The target is subunit F of the Na(+)-translocating NADH-quinone reductase from the Terrabacteria group, or possibly one domain of it.

Its sequence is: MKELTLVTKLGESHEVIIEKNMTIVKLAKKNKIQWGHACERGICAQCRTKVLEGAEFLNEVTKEEKLRLKKAERQDHYRLGCQIQVQEEGPVRLWHVPY

The starting antibody Fv is: VH: EVQLVESGGGLVQPGGSLRLSCAASGFTVDFGRVNWVRQAPGKGLEWVGEIIAYNDFSTTHYAESVKGRFTISRDDSKNSLYLQMNSLKTEDTAVYYCARADFDDGSDEDDDTGLDPWGQGTTVTVSS VL: DIVMTQTPLSLSVTPGQPASISCKSSQSLVDSKGNNYLNWVLQKPGQSPQRLIYEASNRDSGVPDRFSGSGSGTDFTLKISRVEAEDVGVYYCMQTVDDYTFGQGTKLEIK

Predicted structure:
């Protein structure tokens, strides 16, 4: 069983089934989990997400994320939920940390 | 070669408005981060604001001292950025620079290495 | 807001002698991997600012090796081993963690 844990900004943990080719924002919406966003193009950053576990199972940081998030943020494991996809099976924990 | 050229500075009365231009070459303004930085006469450098652009979307943010009075925009057809300055005060008197924030577009390993290049600056004088 | 504080604000140096400029930040500029998000910027008389050093210690292209940057976290230093006439100008430290904020500047003069 693939395990993805989504932690909302209020601290509520939700376990969801991983789906390939689906961003975290879309997956959260499909599962009725609040994961704030205003766009899905990596510019507004309301979907800012901290990777707590499983970065090696995610897609590489996108050019949109490199544009929008400062290097300091990316090195502290922040990404954008509209850009993150789980690509490999493994435990992943993500936390919605909007600005 | 990336270059930035500011224009539109001049003399304006307090309470007035002025629009500065930043003409870009060597990159397109629809993808990147560009900043405005100012320098009052005999004073140091002060960051004013940033525009981050990706295709038809952009976001802006500003220093507290100018928030609500200054607006950064872009014009893709002229490959230019603008700083619209409203409700000008004498303390807004400065040389205004635009500068590009370095970022990794997938080809370089180093990014976010600060502001480079800078334009030559354009002078704004707010005086009655 | 991250406040950057430079000392001294003015230096007068005999050619060939060393110079040292200190910069302190109100918040740490180092990330979990040891990167320090601190630039040194030089503004020569009558010119636009130009990047000198990035990530605390990396010289930009074309910067002579007599310039060196050091420090980590909140305390940073720029050193010029032997000052030359072309080094006159105002030196700024600048943080790049959250937007960009500058120190007050240090004016370097030849005496």
């Amino acid at each position: 069983m693939k395990e993805l844990t989504l932690v909302t900004k209020l601290g509520e943990s939700h376990e969801v089934i991983i789906e390939k080719n689906m961003t975290i924002v879309k997956l959260a919406k499909k599962n009725k989990i609040q994961w704030g966003h205003a766009c899905e193009r990596g510019i507004c950053a309301q979907c800012r997400t901290k990777v707590l576990e499983g970065a090696e199972f995610l897609n590489e940081v996108t050019k949109e994320e490199k544009l929008r998030l400062k290097k300091a943020e990316r090195q502290d494991h922040y990404r954008l939920g509209c850009q993150i996809q789980v690509q490999e099976e493994g435990p992943v924990r993500l936390w919605h940390v909007p600005y | 070669e990336v270059q930035l050229v500011e224009s539109g500075g001049g003399l304006v009365q307090p309470g007035g408005s002025l629009r500065l231009s930043c003409a870009a070459s060597g990159f397109t303004v629809d993808f990147g981060r560009v900043n405005w930085v100012r320098q009052a006469p005999g004073k140091g450098l002060e960051w004013v604001g940033e525009i981050i652009a990706y295709n038809d979307f952009s976001t802006t943010h500003y220093a507290e001292s100018v928030k609500g009075r200054f607006t950064i925009s872009r014009d893709d057809s002229k490959n230019s950025l603008y700083l619209q300055m409203n409700s000008l005060k004498t303390e807004d008197t400065a040389v205004y620079y635009c500068a590009r924030a370095d970022f990794d577009d997938g080809s370089d390993e180093d990014d976010d290495t600060g502001l480079d290049p800078w334009g030559q600056g354009t002078t704004v004088t707010v005086s009655s | 807001d991250i406040v950057m504080t430079q000392t001294p604000l003015s230096l007068s140096v005999t050619p060939g002698q060393p110079a040292s400029i200190s910069c302190k930040s109100s918040q740490s500029l180092v990330d979990s991997k040891g990167n320090n998000y601190l630039n040194w910027v030089l503004q020569k008389p009558g010119q636009s600012p130009q990047r000198l050093i990035y990530e605390a210690s990396n010289r930009d292209s074309g910067v002579p090796d007599r310039f060196s940057g050091s420090g980590s976290g909140t305390d940073f230093t720029l050193k010029i081993s032997r000052v030359e006439a072309e080094d006159v100008g105002v030196y700024y430290c600048m943080q790049t963690v959250d937007d960009y904020t500058f120190g007050q500047g240090t004016k370097l003069e030849i005496k």

Every structure and every verdict on binding here comes from computation, with no experiment behind it.

We begin with H:R33E, where H: and L: mark the antibody's heavy and light chains, target residues have no prefix, and each chain is numbered sequentially. H:Arg33, in CDR-H1, lies against the target's Leu67 and hydrogen-bonds to its backbone. The mutant scores far below the starting design, which remains the current lead. No reliable bound arrangement emerges, so we have to infer the reason: glutamate is shorter, carries the opposite charge and cannot donate a hydrogen bond as arginine does.

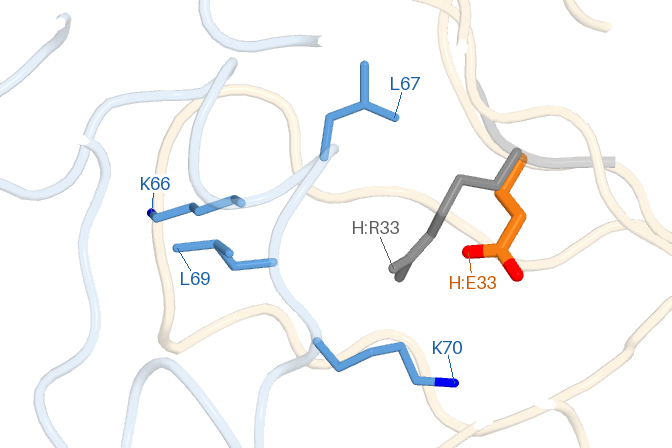
H:R33E is laid onto the starting pose near Lys66, Leu67, Leu69 and Lys70, with the old side chain gray, the new one orange and the target's residues blue. Dashes in these pictures mark polar contacts in a single prediction; a bond that most other predictions lack is treated as absent in the text.

Next comes H:D104N in CDR-H3, where the aspartate only grazes Lys66. Predicted binding is essentially unchanged, and we keep the current lead. The asparagine makes no lasting contact with the target. It preserves the shape of aspartate while dropping the charge, and with Lys66 so loosely engaged in this design, that charge probably contributes little.

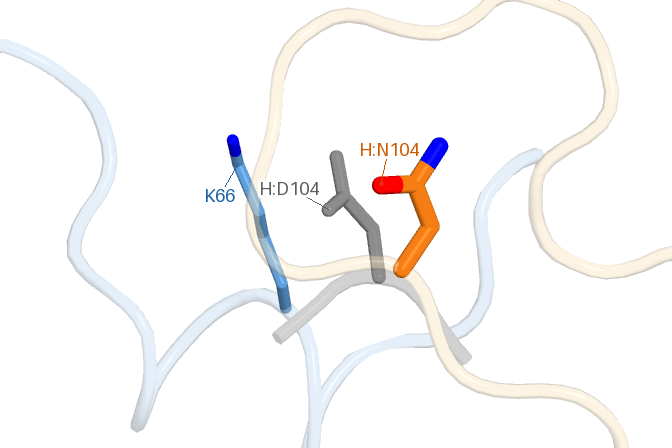
H:D104N is shown beside the target's Lys66.

In CDR-H2, H:Y54A removes a ring that rests on Glu64 and Leu67, together with a hydrogen bond to Glu64. The replacement is predicted to be harmless, though it is not carried forward. Alanine just brushes Ile43 and Leu67, while nearby H:Asp56 gains a salt bridge to Arg41. That bridge may offset the loss, or the tyrosine may matter less than its contacts suggest.

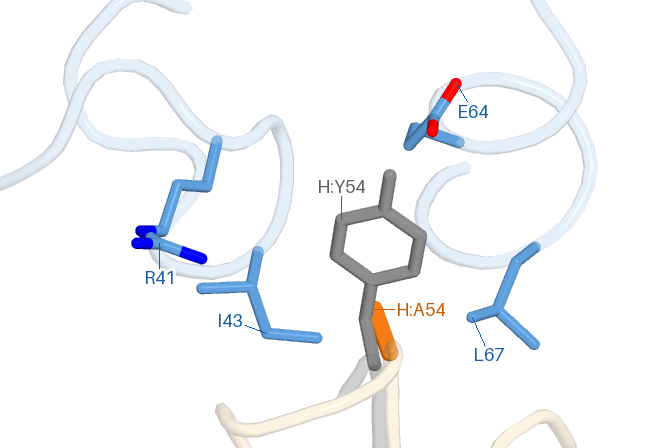
H:Y54A appears among the target's Arg41, Ile43, Glu64 and Leu67.

Back in CDR-H3, H:D105E adds a methylene to an aspartate that has only a glancing contact with Lys63. Predicted affinity is much lower, so the aspartate stays. The mutant cannot be placed on the target with confidence, and so faint an original contact does not explain the result. Perhaps the shorter acid helps hold the loop in shape, but that is conjecture.

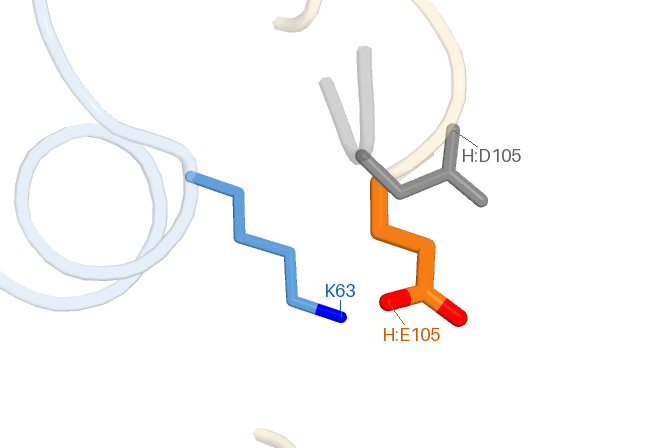
The close-up shows H:D105E with the target's Lys63.

Now to the light chain and L:K33R. The lysine, in CDR-L1, hydrogen-bonds to Gln75. This mutant scores about level with the current lead and is set aside. Arginine leans on Gln75 without the hydrogen bond, and the bridge from H:Asp56 to Arg41 appears again. Either long, basic side chain seems able to serve here.

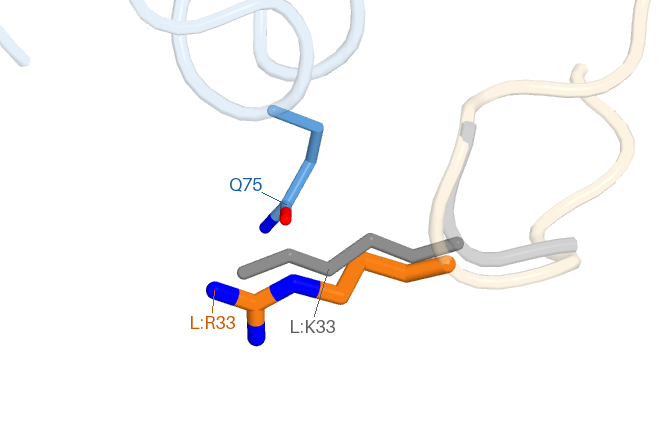
L:K33R is drawn next to the target's Gln75.

With H:D112N, we swap an acid for its amide in CDR-H3. H:Asp112 sits against Lys70 and Lys71, forming a salt bridge with the former and a hydrogen bond to the backbone of the latter. Predicted binding is reduced, and the current lead stands. There is no trustworthy pose to inspect, but since asparagine is nearly the same size, the likely loss is the negative charge facing these lysines.

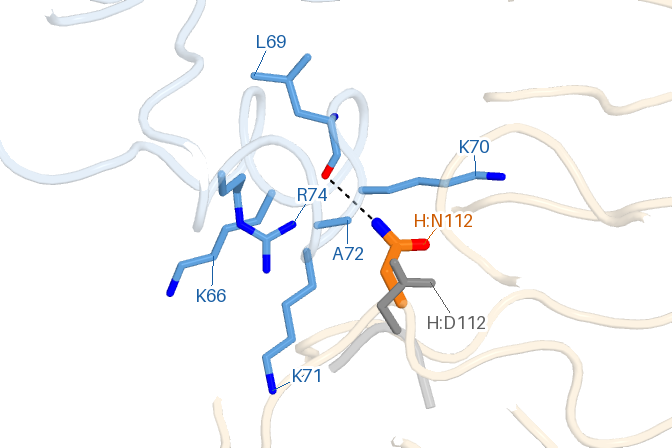
H:D112N is seen with target residues including Lys70, Lys71, Ala72 and Arg74.

H:Y54G takes away the whole side chain that meets Glu64 and Leu67. The calculation has no real preference, so tyrosine is retained. Glycine skims Ile43 and Leu67, and the surroundings adjust. H:Ile52 loses Ile43, while H:Asp56 pairs with Arg41, H:Thr59 reaches Arg68 and H:Asp111 settles against Lys71. As with alanine, the interface seems able to manage without the ring by redistributing its contacts.

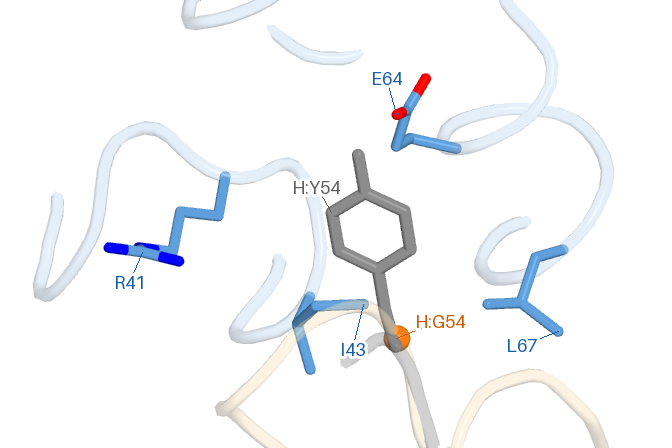
The target's Arg41, Ile43, Glu64 and Leu67 are drawn around H:Y54G.

H:R33Q puts a neutral amide in place of the arginine that touches Leu67 and bonds to its backbone. It is strongly disfavored by the calculation, and we keep arginine. No convincing complex is found. Glutamine can donate hydrogen bonds and brings no negative charge, so the earlier glutamate result probably reflects more than charge reversal. Arginine's reach or its guanidinium group seems to be needed.

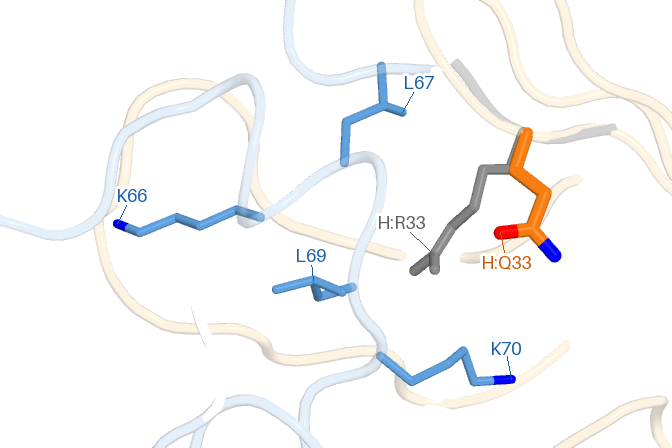
H:R33Q is overlaid on the starting pose, with the target's Lys66, Leu67, Leu69 and Lys70.

Consider H:F57Y, which adds a hydroxyl to a CDR-H2 ring lying against Arg41 and Ile43. Predicted affinity is about the same, leaving the current lead in place. Tyrosine keeps both contacts and adds a hydrogen bond to Arg41. A plausible reason this brings no benefit is that both partners could otherwise bond to water.

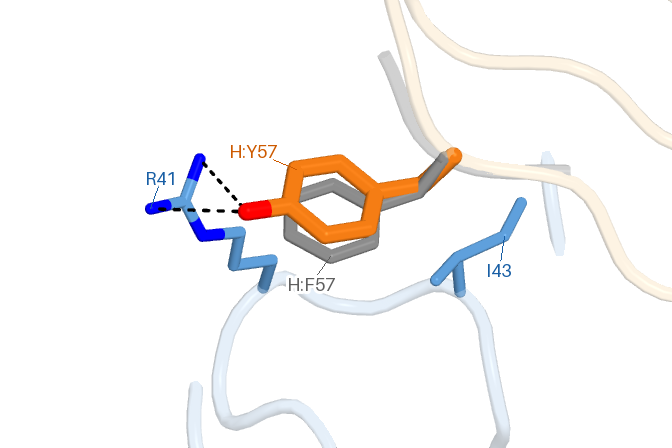
H:F57Y is pictured with the target's Arg41 and Ile43.

At the same position, H:F57L trades the ring on Arg41 and Ile43 for a smaller, branched side chain. The mutant scores above the starting design and becomes the current lead. Leucine keeps both partners, H:Asp56 bridges to Arg41, and H:Arg33 no longer rests against Leu67. Leucine may simply fit this patch better than either aromatic ring. The bridge is unlikely to be the whole story, since we also see it in mutants that bring no gain.

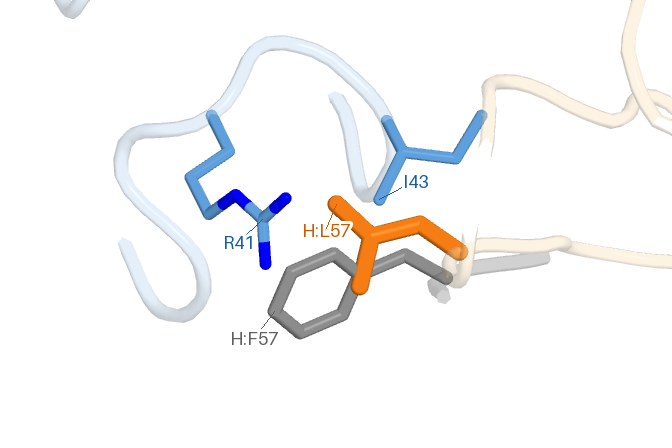
The view shows H:F57L alongside the target's Arg41 and Ile43.

On this background we try H:R33Y. The arginine now hydrogen-bonds to the backbones of Leu67 and Arg68 and touches Lys70, with the positive charges of Arg68 and Lys70 close by. The replacement is predicted to be very harmful and is dropped. The mutant has no dependable pose. Any relief from charge repulsion is apparently outweighed by losing backbone bonds that a rigid ring is poorly shaped to make.

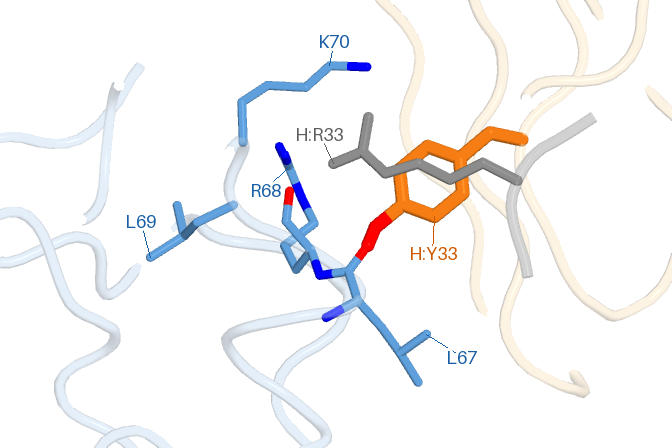
H:R33Y is shown by the target's Leu67, Arg68, Leu69 and Lys70.

H:D56L replaces the CDR-H2 aspartate that forms a salt bridge with Arg41 in the current lead. Predicted affinity is lower, so we hold on to the aspartate. Leucine finds no stable partner on the target, although the backbones of L:Ser32 and L:Asp99 gain hydrogen bonds to Asp76 and Lys70, respectively. Those apparently cannot make up for the charge pair. Notice that neighboring positions facing the same arginine can call for quite different chemistry.

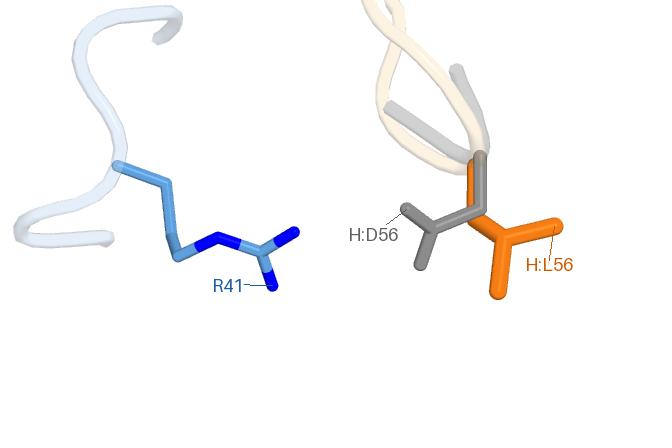
H:D56L is displayed with the target's Arg41.

Returning to CDR-H1, H:G32S gives a small side chain to a glycine that scarcely reaches Leu67. Predicted binding is improved, and the serine joins H:Leu57 in the current lead. Its own contact with Leu67 is just as faint, so direct contact does not account for the gain. Next door, however, H:Arg33 settles back onto Leu67 and is no longer close to the charge of Arg68. Serine, being less flexible than glycine, may steady the loop and position that arginine.

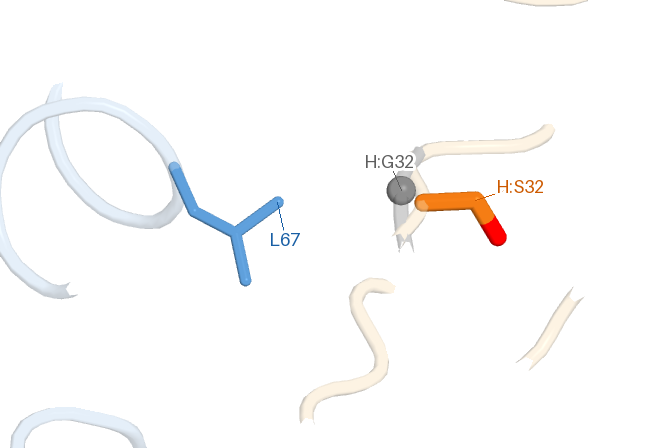
This view centers on H:G32S and the target's Leu67.

H:D104G removes a CDR-H3 side chain that, in the current lead, lies along Lys66 and forms a salt bridge with it. The mutant is disfavored by the calculation and is not kept. Glycine has no persistent contact with the target. Recall that asparagine is tolerated in the starting design, where this bridge is absent. The charge may matter more now, or glycine may loosen the loop, and these mutants cannot separate the two explanations.

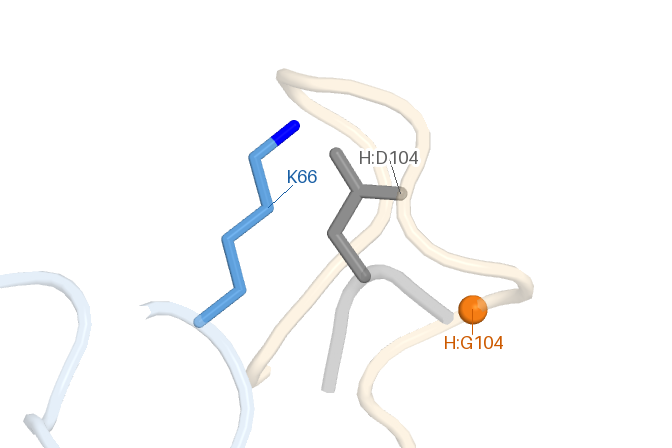
H:D104G appears next to the target's Lys66.

In CDR-L3, L:V97K puts a long, basic side chain where valine makes only marginal contact with Lys70 and Ala72. The replacement is predicted to be helpful, and the current lead takes it on. Lysine rests against Ala72, and L:Tyr37 gains a hydrogen bond to that residue's backbone. No new salt bridge appears, so the benefit probably comes from reach and a closer fit, even with positive target residues nearby.

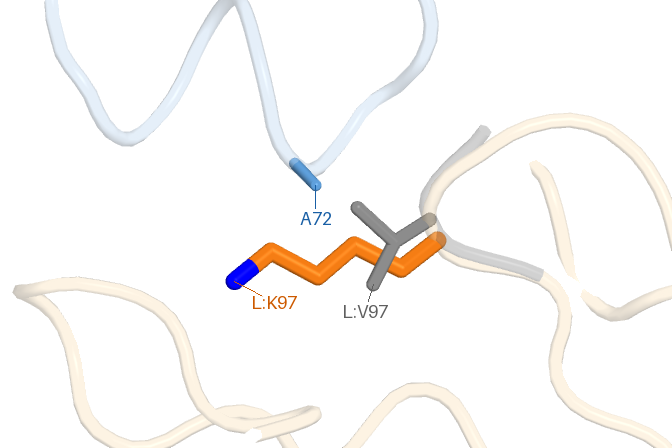
L:V97K is shown together with the target's Ala72.

H:Y54E introduces an acid where tyrosine now contacts Lys63, Glu64 and Leu67 and hydrogen-bonds to Glu64. Predicted binding is sharply reduced, and the current lead is unaltered. The calculation yields no credible bound structure. Because alanine and glycine are tolerated here, albeit in the starting design, the missing ring is unlikely to be the main cause. More plausibly, the carboxylate repels Glu64 and sits poorly beside the nonpolar Leu67.

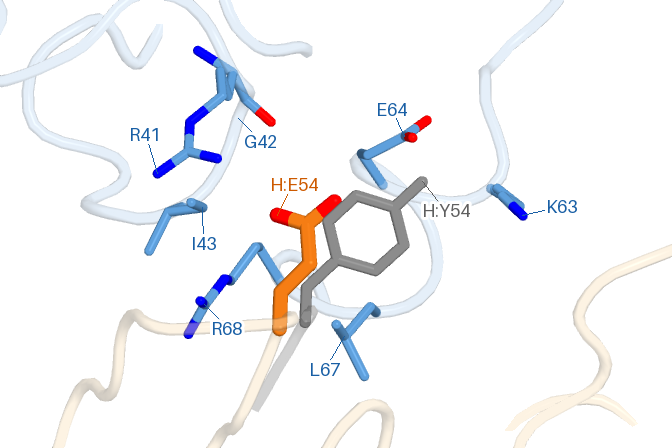
H:Y54E is drawn among target residues including Ile43, Lys63, Glu64 and Leu67.

We revisit H:R33Y, now with H:Ser32 and L:Lys97 present. Here the arginine lies on Leu67 and bonds to the backbones of Leu67 and Arg68, with the charge of Lys70 nearby. The mutant scores far below the current lead and is discarded. Once again, its placement on the target is uncertain. The preference for arginine survives the changed surroundings, which supports the idea that its backbone hydrogen bonds anchor the complex.

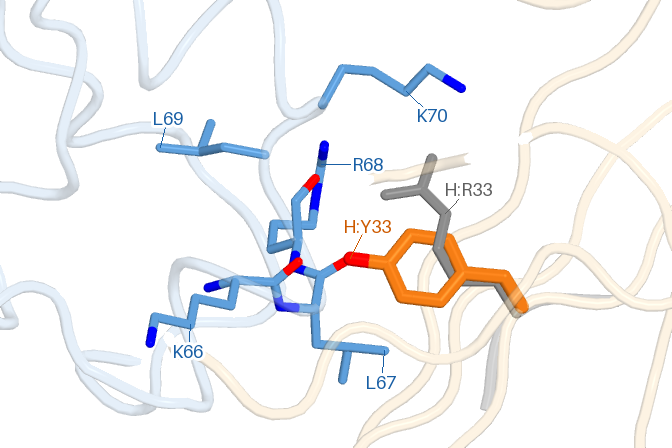
H:R33Y is superimposed on the current lead's pose, with the target's Lys66 through Lys70.

The best design in the series therefore carries H:G32S, H:F57L and L:V97K. Its predicted affinity is much higher than that of the starting design, and its interface is modelled with confidence.

Its sequence is: VH: EVQLVESGGGLVQPGGSLRLSCAASGFTVDFSRVNWVRQAPGKGLEWVGEIIAYNDLSTTHYAESVKGRFTISRDDSKNSLYLQMNSLKTEDTAVYYCARADFDDGSDEDDDTGLDPWGQGTTVTVSS VL: DIVMTQTPLSLSVTPGQPASISCKSSQSLVDSKGNNYLNWVLQKPGQSPQRLIYEASNRDSGVPDRFSGSGSGTDFTLKISRVEAEDVGVYYCMQTKDDYTFGQGTKLEIK

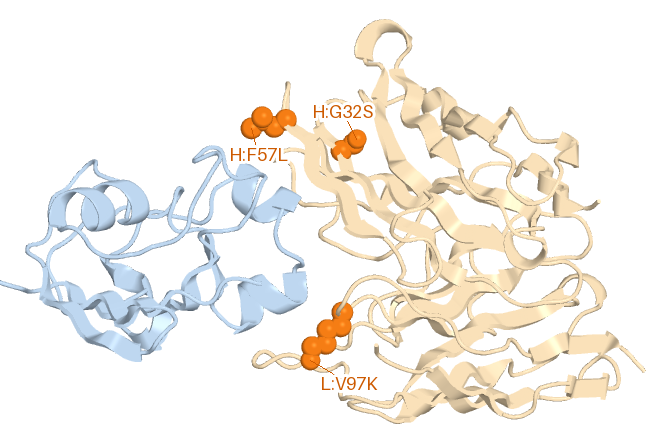
The whole final complex is shown with the target pale blue, the binder pale orange and the side chains that differ from the start as orange spheres.

So what does this target want from a binder? The predictions favor an arginine at H:33, reaching the backbone of Leu67 and Arg68 where a helix gives way to a loop, with serine preferred to glycine beside it at H:32. In the model, H:Phe31, H:Ile52 and H:Phe103 give Leu67 a nonpolar cover, though none of them is varied here. Against Arg41 and Ile43, leucine at H:57 is favored over phenylalanine or tyrosine.

Around that patch the site is largely basic, and the predictions favor well-placed acids: H:Asp56 for Arg41, H:Asp112 for Lys70 and, once its bridge forms, H:Asp104 for Lys66. The untested pairings of H:Asp111 with Arg74 and L:Glu55 with Lys71 follow the same pattern. On the light chain, lysine is preferred to valine at L:97, beside Ala72, while L:33 accepts lysine or arginine.

The calculations argue against replacing H:Arg33, stripping out the paired aspartates or lengthening H:Asp105 to glutamate. They also caution against adding acids just because the site is basic: H:54 tolerates a small residue, but it faces Glu64, and glutamate there is strongly disfavored.